Side-chain changes in a minibinder against a clostridial Spo0A homolog

The target was the stage 0 sporulation protein A homolog from Clostridium, possibly a single domain of it.

Target sequence: MKKKILVVDDSSYMRMFLTKIIKKTDKYLVFDAPEKDYAIDVFNTVKPDIVTLDLDISENRWGGMEVLTEMIKINPETVVIIITASGDESIKEECMKLGAKNYIKKPVDTGVLLKTIEQYL

Starting binder, 63 residues: SEEAKREFLKDFNMFKAQIKRAVENGHDIDILVDVAVVLIKETGREEYFKELEEHVARVLAEN

A model of the two together, with the target as the first chain:
């Protein structure tokens, strides 16, 4: 059974890009969500093995932190990979303290992303 | 509107940066270019096709 990846980003074009590069490997089932509430609904229904999460998915710049916190609260074993343009080191440190497994700054190196995903599966 | 243009430019400039990163790291850019083309077409901002083409050419020339 293929492993499941949930892509959370408010840009439909970024979701399209990430979905296409992950699907091109032919190793994973890919789901996506554009905002917090839908992301949590898909997370509970699909139970993805990995979540890639953009921090800027709502009105405020901290919306992704809320999603991260909620997903870890639901399942502490969840592998969350942060992928974001936002990013001073204090935000990265806070994400890791909240339970993120990795933090990737945009623009995304495709090789790094795919290697990171494979590392946790 | 100004907001719509701002949202377009945010995405367009991100994809220009994604393309540059991919070329620098020796990765295929076909998917990135395809998505950038979709962005331009769907938003009706076809004047940006020339800028996309010029960016790709410049980045490829720079390795």
């Amino acid at each position: 059974m293929k492993k499941k990846i949930l892509v959370v980003d408010d840009s439909s074009y970024m979701r399209m890009f990430l979905t296409k590069i992950i699907k091109k490997t032919d190793k994973y089932l890919v789901f996506d969500a554009p905002e917090k509430d839908y992301a949590i609904d898909v997370f509970n229904t699909v139970k993805p093995d990995i979540v890639t999460l953009d921090l800027d998915i709502s009105e405020n710049r901290w919306g992704g932190m809320e999603v991260l916190t909620e997903m870890i609260k639901i399942n502490p074993e969840t592998v969350v990979i942060i992928i974001t343009a936002s990013g001073d080191e204090s935000i990265k440190e806070e994400c890791m303290k909240l339970g993120a497994k990795n933090y990737i700054k945009k623009p995304v190196d495709t090789g790094v992303l795919l290697k990171t995903i494979e590392q946790y599966l | 509107s100004e907001e719509a243009k701002r949202e377009f430019l945010k995405d367009f400039n991100m994809f220009k940066a994604q393309i540059k990163r991919a070329v620098e790291n020796g990765h295929d850019i076909d998917i990135l270019v395809d998505v950038a083309v979709v962005l331009i077409k769907e938003t009706g901002r076809e004047e940006y096709f020339k800028e996309l083409e010029e960016h790709v050419a410049r980045v490829l020339a720079e390795n």

The target's site combined a helical surface, including Y13, M14, M16, F17, K20 and I21, with loop residues S11 and K106 to D109. The binder faced it with two helices. All structures and shifts in binding described here were computed, with none measured. Each mutant was compared with the parent sequence, meaning the best design up to that point.

1. The first change was M14→F in the binder's first helix, where the methionine lay against target K106. The mutant ranked far lower, and the model could not place it reliably on the target. A rigid ring may not have fitted where a flexible chain did.

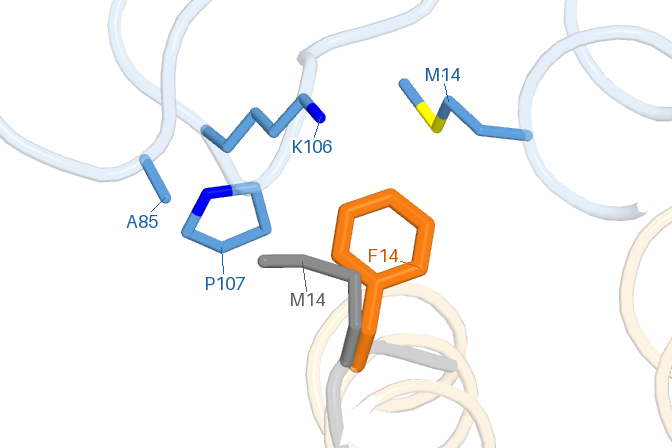
M14→F near target M14, A85, K106 and P107, with the old side chain gray, the new one orange and target residues blue. In every panel, a dashed line is a polar contact in that particular model; a bond that most other predictions lack is treated as absent in the text.

2. Binder V35, in the second helix, rested on target Y13, M16 and F17. With V35→P, the design was far less likely to bind, by the model. No dependable complex emerged. Proline lacks the amide hydrogen needed for helical hydrogen bonding, so it probably distorted this helix.

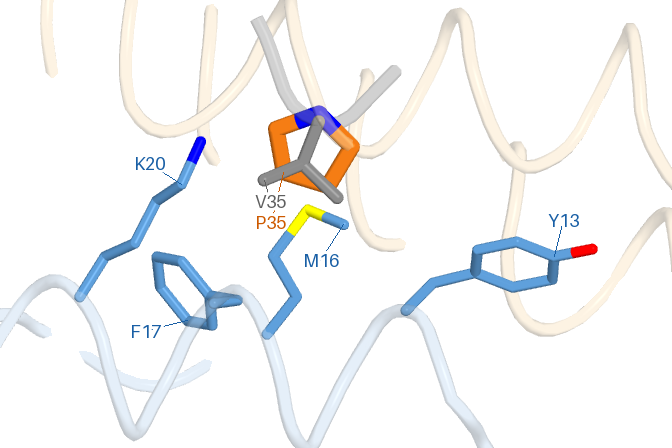
V35→P with target Y13, M16, F17 and K20.

3. The change E42→L replaced a second-helix glutamate that hydrogen-bonded to target Y13. The ranking fell steeply, and the binder's placement became uncertain. Leucine cannot pair with a tyrosine hydroxyl, which suggested that this polar link mattered.

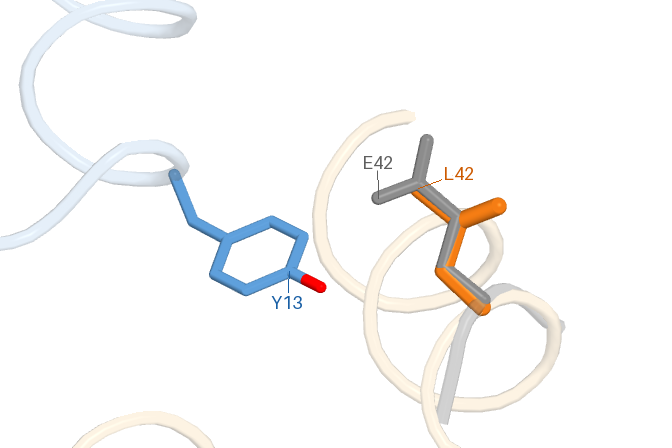
E42→L beside target Y13.

4. Q18→R altered a first-helix residue that touched target M14 and P107 and both packed against V108 and hydrogen-bonded to its backbone. This mutant ranked far below the parent sequence and had no trustworthy binding geometry. Arginine, longer and charged, probably could not reproduce the fit of the glutamine amide against the loop.

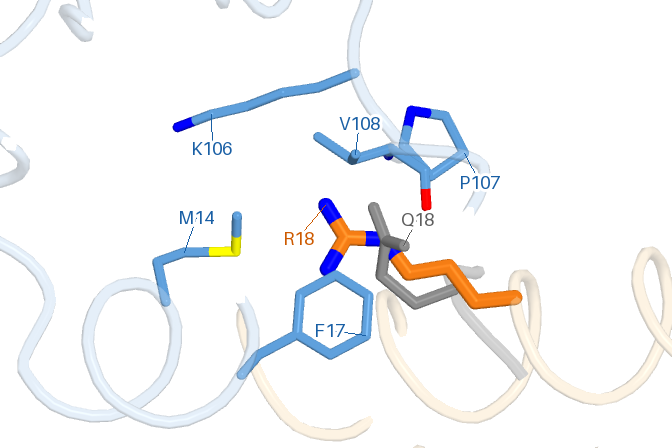
Q18→R among target M14, F17, K106, P107 and V108.

5. D11→E lengthened an acidic side chain in the first helix that hydrogen-bonded to target S11. The mutant ranked far higher and became the parent sequence. Glutamate kept the hydrogen bond and also lay against target Y13. Its extra methylene apparently gave it the reach to serve both residues.

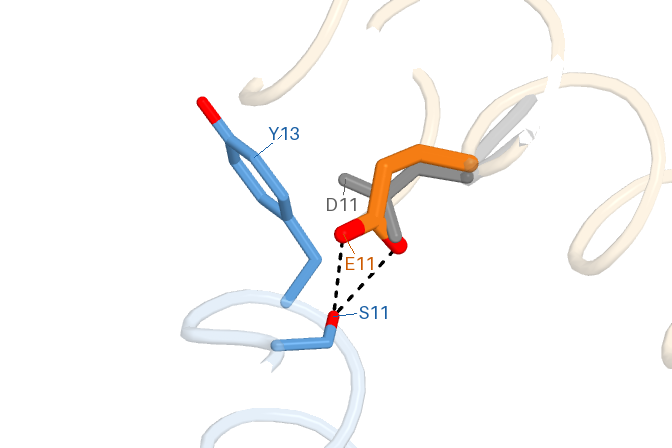
D11→E with target S11 and Y13.

6. V35→P was tried again, now alongside E11, removing the valine that sat on target Y13, M16 and F17. Once more it ranked far lower, with no reliable placement. The gain at position 11 evidently could not offset the likely damage to the helix.

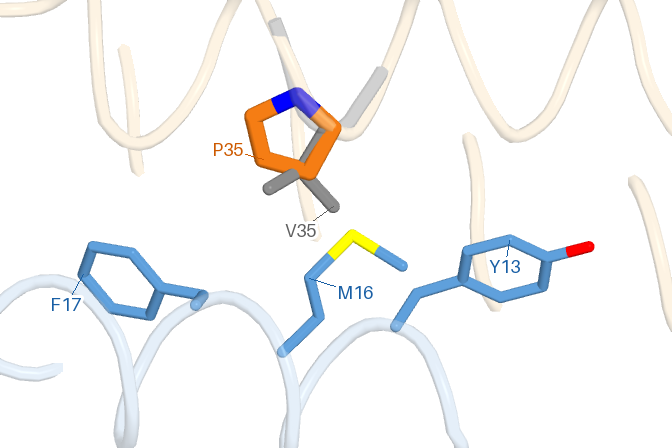
V35→P overlaid on the earlier design's pose, with target Y13, M16 and F17.

7. A36→I enlarged a second-helix residue that had no consistent contact with the target. By the model, this mutant was more likely to bind, and it was carried forward. Isoleucine made no consistent contact either, so the interface did not explain the gain. Better packing within the binder was one possibility.

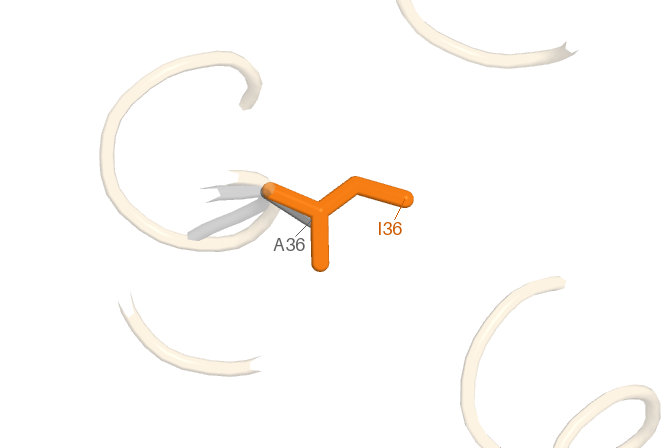
A36→I, with no target residue near enough to be drawn.

8. M14→F was repeated in the parent sequence carrying E11 and I36, where the binder's methionine touched target M14 and K106. The design dropped far down the ranking and again lacked a credible complex. The same result in two backgrounds pointed to a poor local fit for the ring.

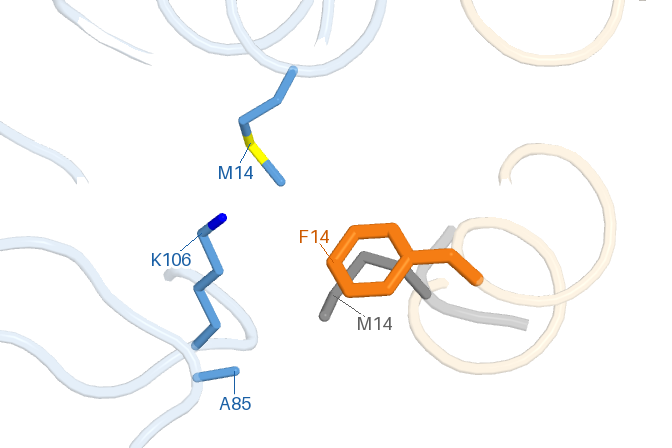
M14→F beside target M14, A85 and K106.

9. Binder N25, in the first helix, hydrogen-bonded to target D109. The change N25→H ranked about level with the parent sequence and was not kept. Histidine preserved the bond and added packing against D109, while binder R21 gave up its packing on D109 and gained a hydrogen bond to the backbone of target P107. Either hydrogen-bond donor seemed adequate at position 25.

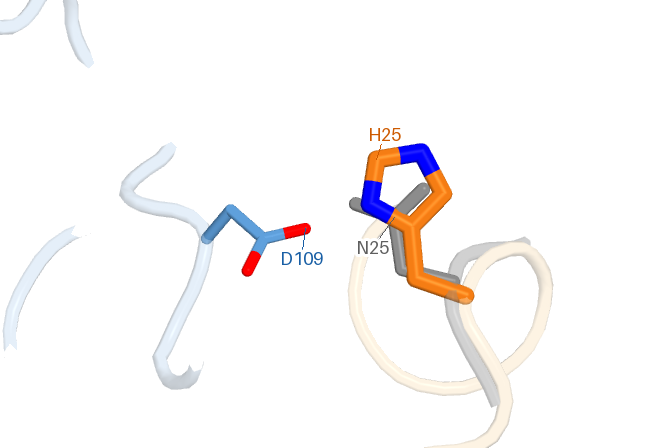
N25→H facing target D109.

10. E11→I put a branched hydrocarbon in place of the glutamate that bonded to target S11 and leaned on Y13. The mutant was far less likely to bind, by the model, which found no convincing pose. Isoleucine cannot hydrogen-bond through its side chain, and nonpolar surface alone was apparently insufficient.

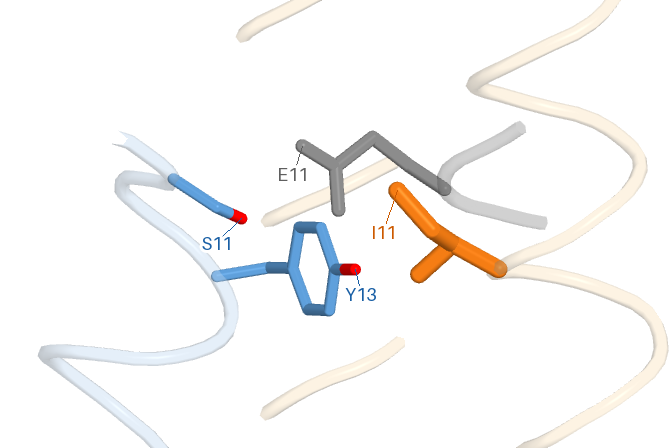
E11→I with target S11 and Y13.

11. E11→K reversed the charge of the same residue next to target S11 and Y13. It too ranked far lower, leaving the complex poorly defined. Lysine has a long chain but cannot accept a hydrogen bond as a carboxylate does, which may have cost it the link to S11.

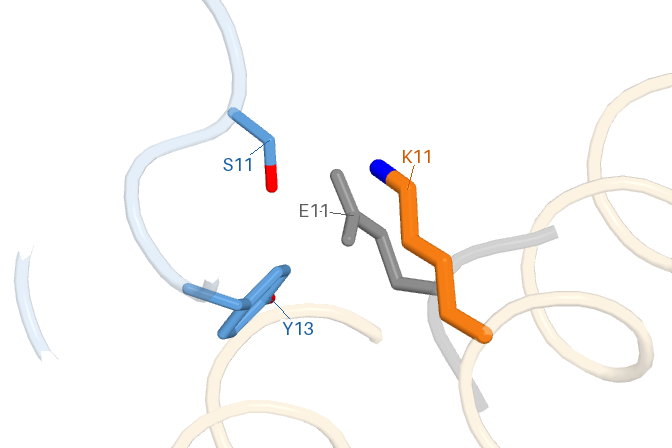
E11→K with target S11 and Y13.

12. F15→V shrank a first-helix residue whose ring nestled against target Y13, M14 and F17. The result ranked far below the parent sequence, and its position on the target was unresolved. Valine was probably too short to fill this aromatic and hydrophobic patch.

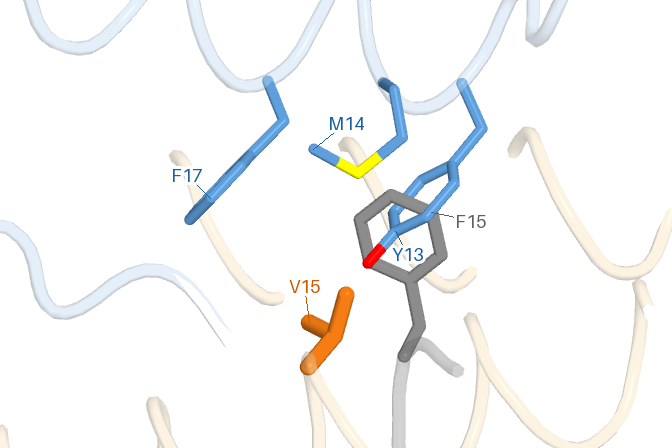
F15→V opposite target Y13, M14 and F17.

13. Binder R21, in the first helix, lay across target P107 and D109. With R21→L the design ranked far higher, and it became the new parent sequence. Leucine touched the same residues. Binder M14 shifted from target M14 to P107, and binder H27, in a loop, came to rest on target T110. A compact nonpolar side chain probably suited the proline ring better than a long charged one, even with an aspartate nearby.

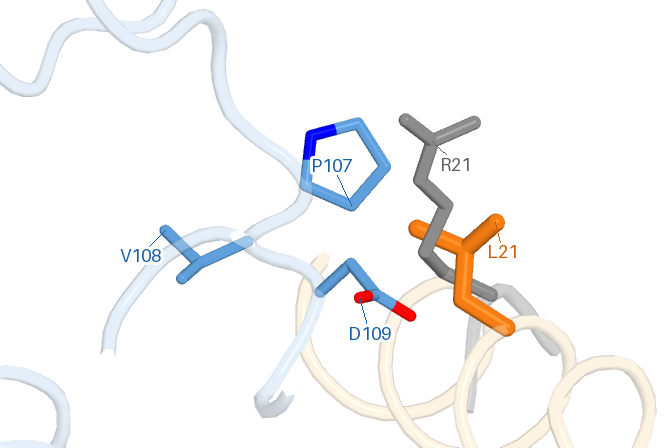
R21→L against target P107, V108 and D109.

14. E42→Q removed the charge from the binder's hydrogen-bond partner for target Y13. The ranking was essentially unchanged, so glutamate stayed. Glutamine made the same bond. Together with the leucine mutant, this suggested that the position needed hydrogen bonding rather than negative charge.

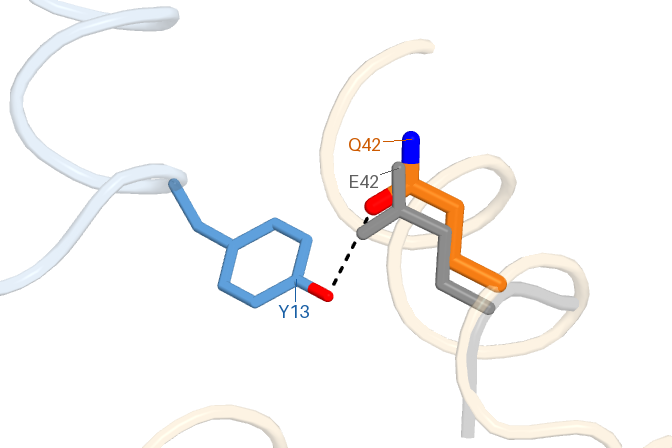
E42→Q beside target Y13.

15. E11→R returned to the glutamate that engaged target S11 and Y13. This mutant was less likely to bind, by the model. Arginine still packed against Y13 but lost the bond to S11, consistent with a preference for an acidic acceptor. The decline was milder than with isoleucine or lysine, although those were tested in an earlier parent sequence.

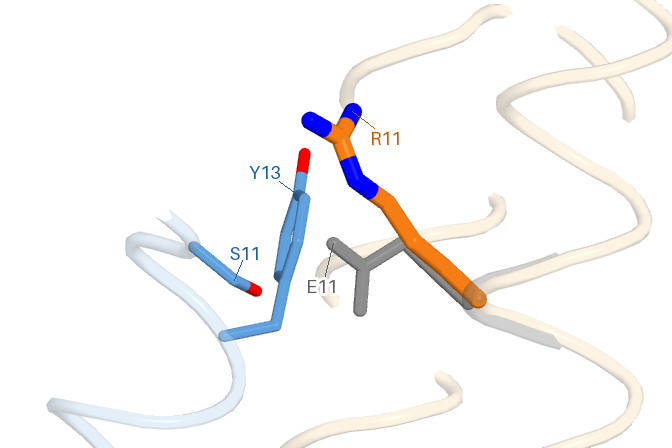
E11→R with target S11 and Y13.

16. M14→W placed the largest aromatic side chain where the binder's methionine now touched target K106 and P107. It ranked far lower, and no well-supported arrangement was found. As with phenylalanine, the space beside the loop seemed unable to take a bulky ring.

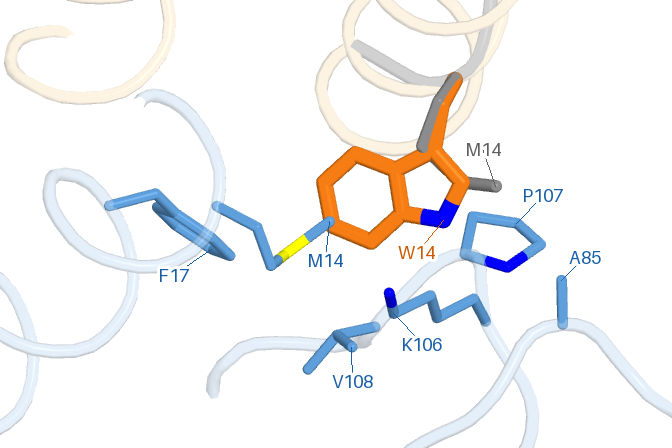
M14→W overlaid on the earlier design's pose, near target M14, F17, K106 and P107.

17. L32→K introduced a charge in the second helix, where leucine touched target F17. The mutant fell far below the parent sequence in rank. Yet lysine still touched F17 and added a hydrogen bond to target T110, while binder M14 and Q18 gained contacts with target M14 and F17, respectively. The contacts alone did not explain the loss. Partly burying a charge may have cost more than they returned.

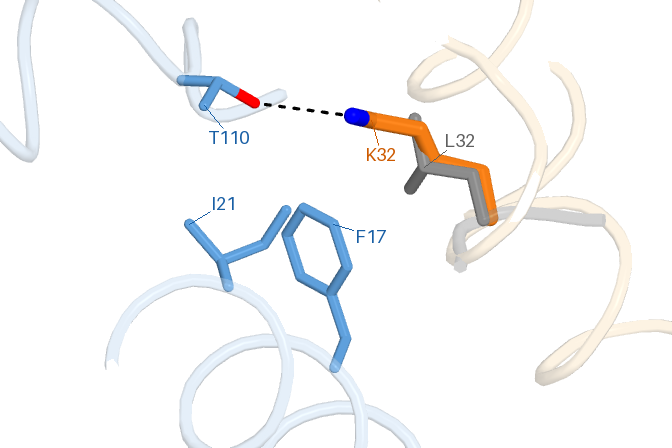
L32→K among target F17, I21 and T110.

18. F15→G removed the binder side chain that sat against target Y13, M14 and F17. By the model, binding became far less likely. Glycine only grazed Y13, and binder M14, H27 and I31 lost their contacts with target P107, T110 and F17, respectively. Binder E11 gained contacts with target S11 and the S12 backbone, and binder M14 with target M14, but these did not compensate. As with valine, the missing ring probably left a cavity, and glycine may also have loosened the helix.

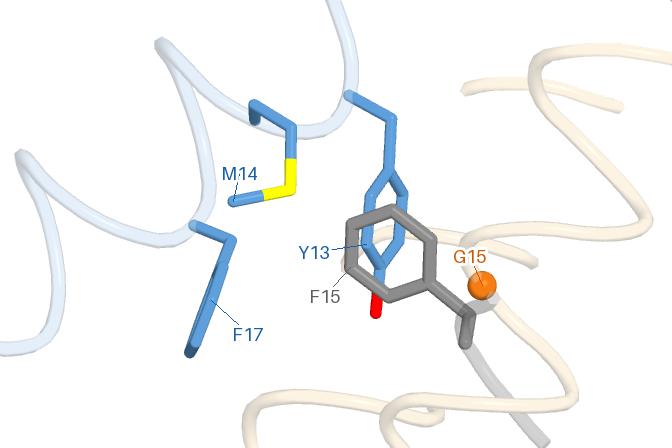
F15→G opposite target Y13, M14 and F17.

The best design carried D11→E, A36→I and R21→L. It ranked far higher than the starting binder, and its interface was predicted with confidence.

Final sequence: SEEAKREFLKEFNMFKAQIKLAVENGHDIDILVDVIVVLIKETGREEYFKELEEHVARVLAEN

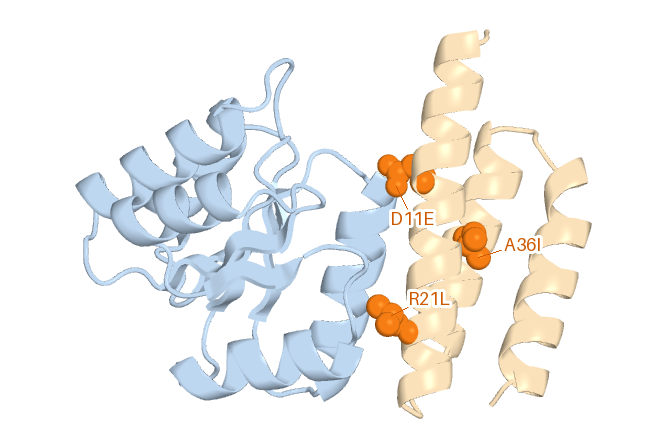
The final complex, with the target pale blue, the binder pale orange and the side chains that differ from the start as orange spheres.

Against this target, the predictions favored a hydrophobic center with well-placed polar links around it. At the center, binder F15 supplied a large ring for target Y13, M14 and F17, while I31, L32, V35 and L39 covered the same target helix. Along the target's K106 to D109 loop, the preferred binder residues were a flexible methionine at 14, glutamine at 18 to bond with the V108 backbone, and leucine at 21 against P107. Isoleucine was favored over alanine at 36, without steady target contact.

The favored polar links were glutamate at binder position 11 for target S11, glutamate or glutamine at 42 for Y13, and asparagine or histidine at 25 for D109. The predictions argued against aromatic bulk at 14, small residues at 15, proline at 35, positive charge at 11, 18 or 32, and nonpolar replacements at 11 or 42.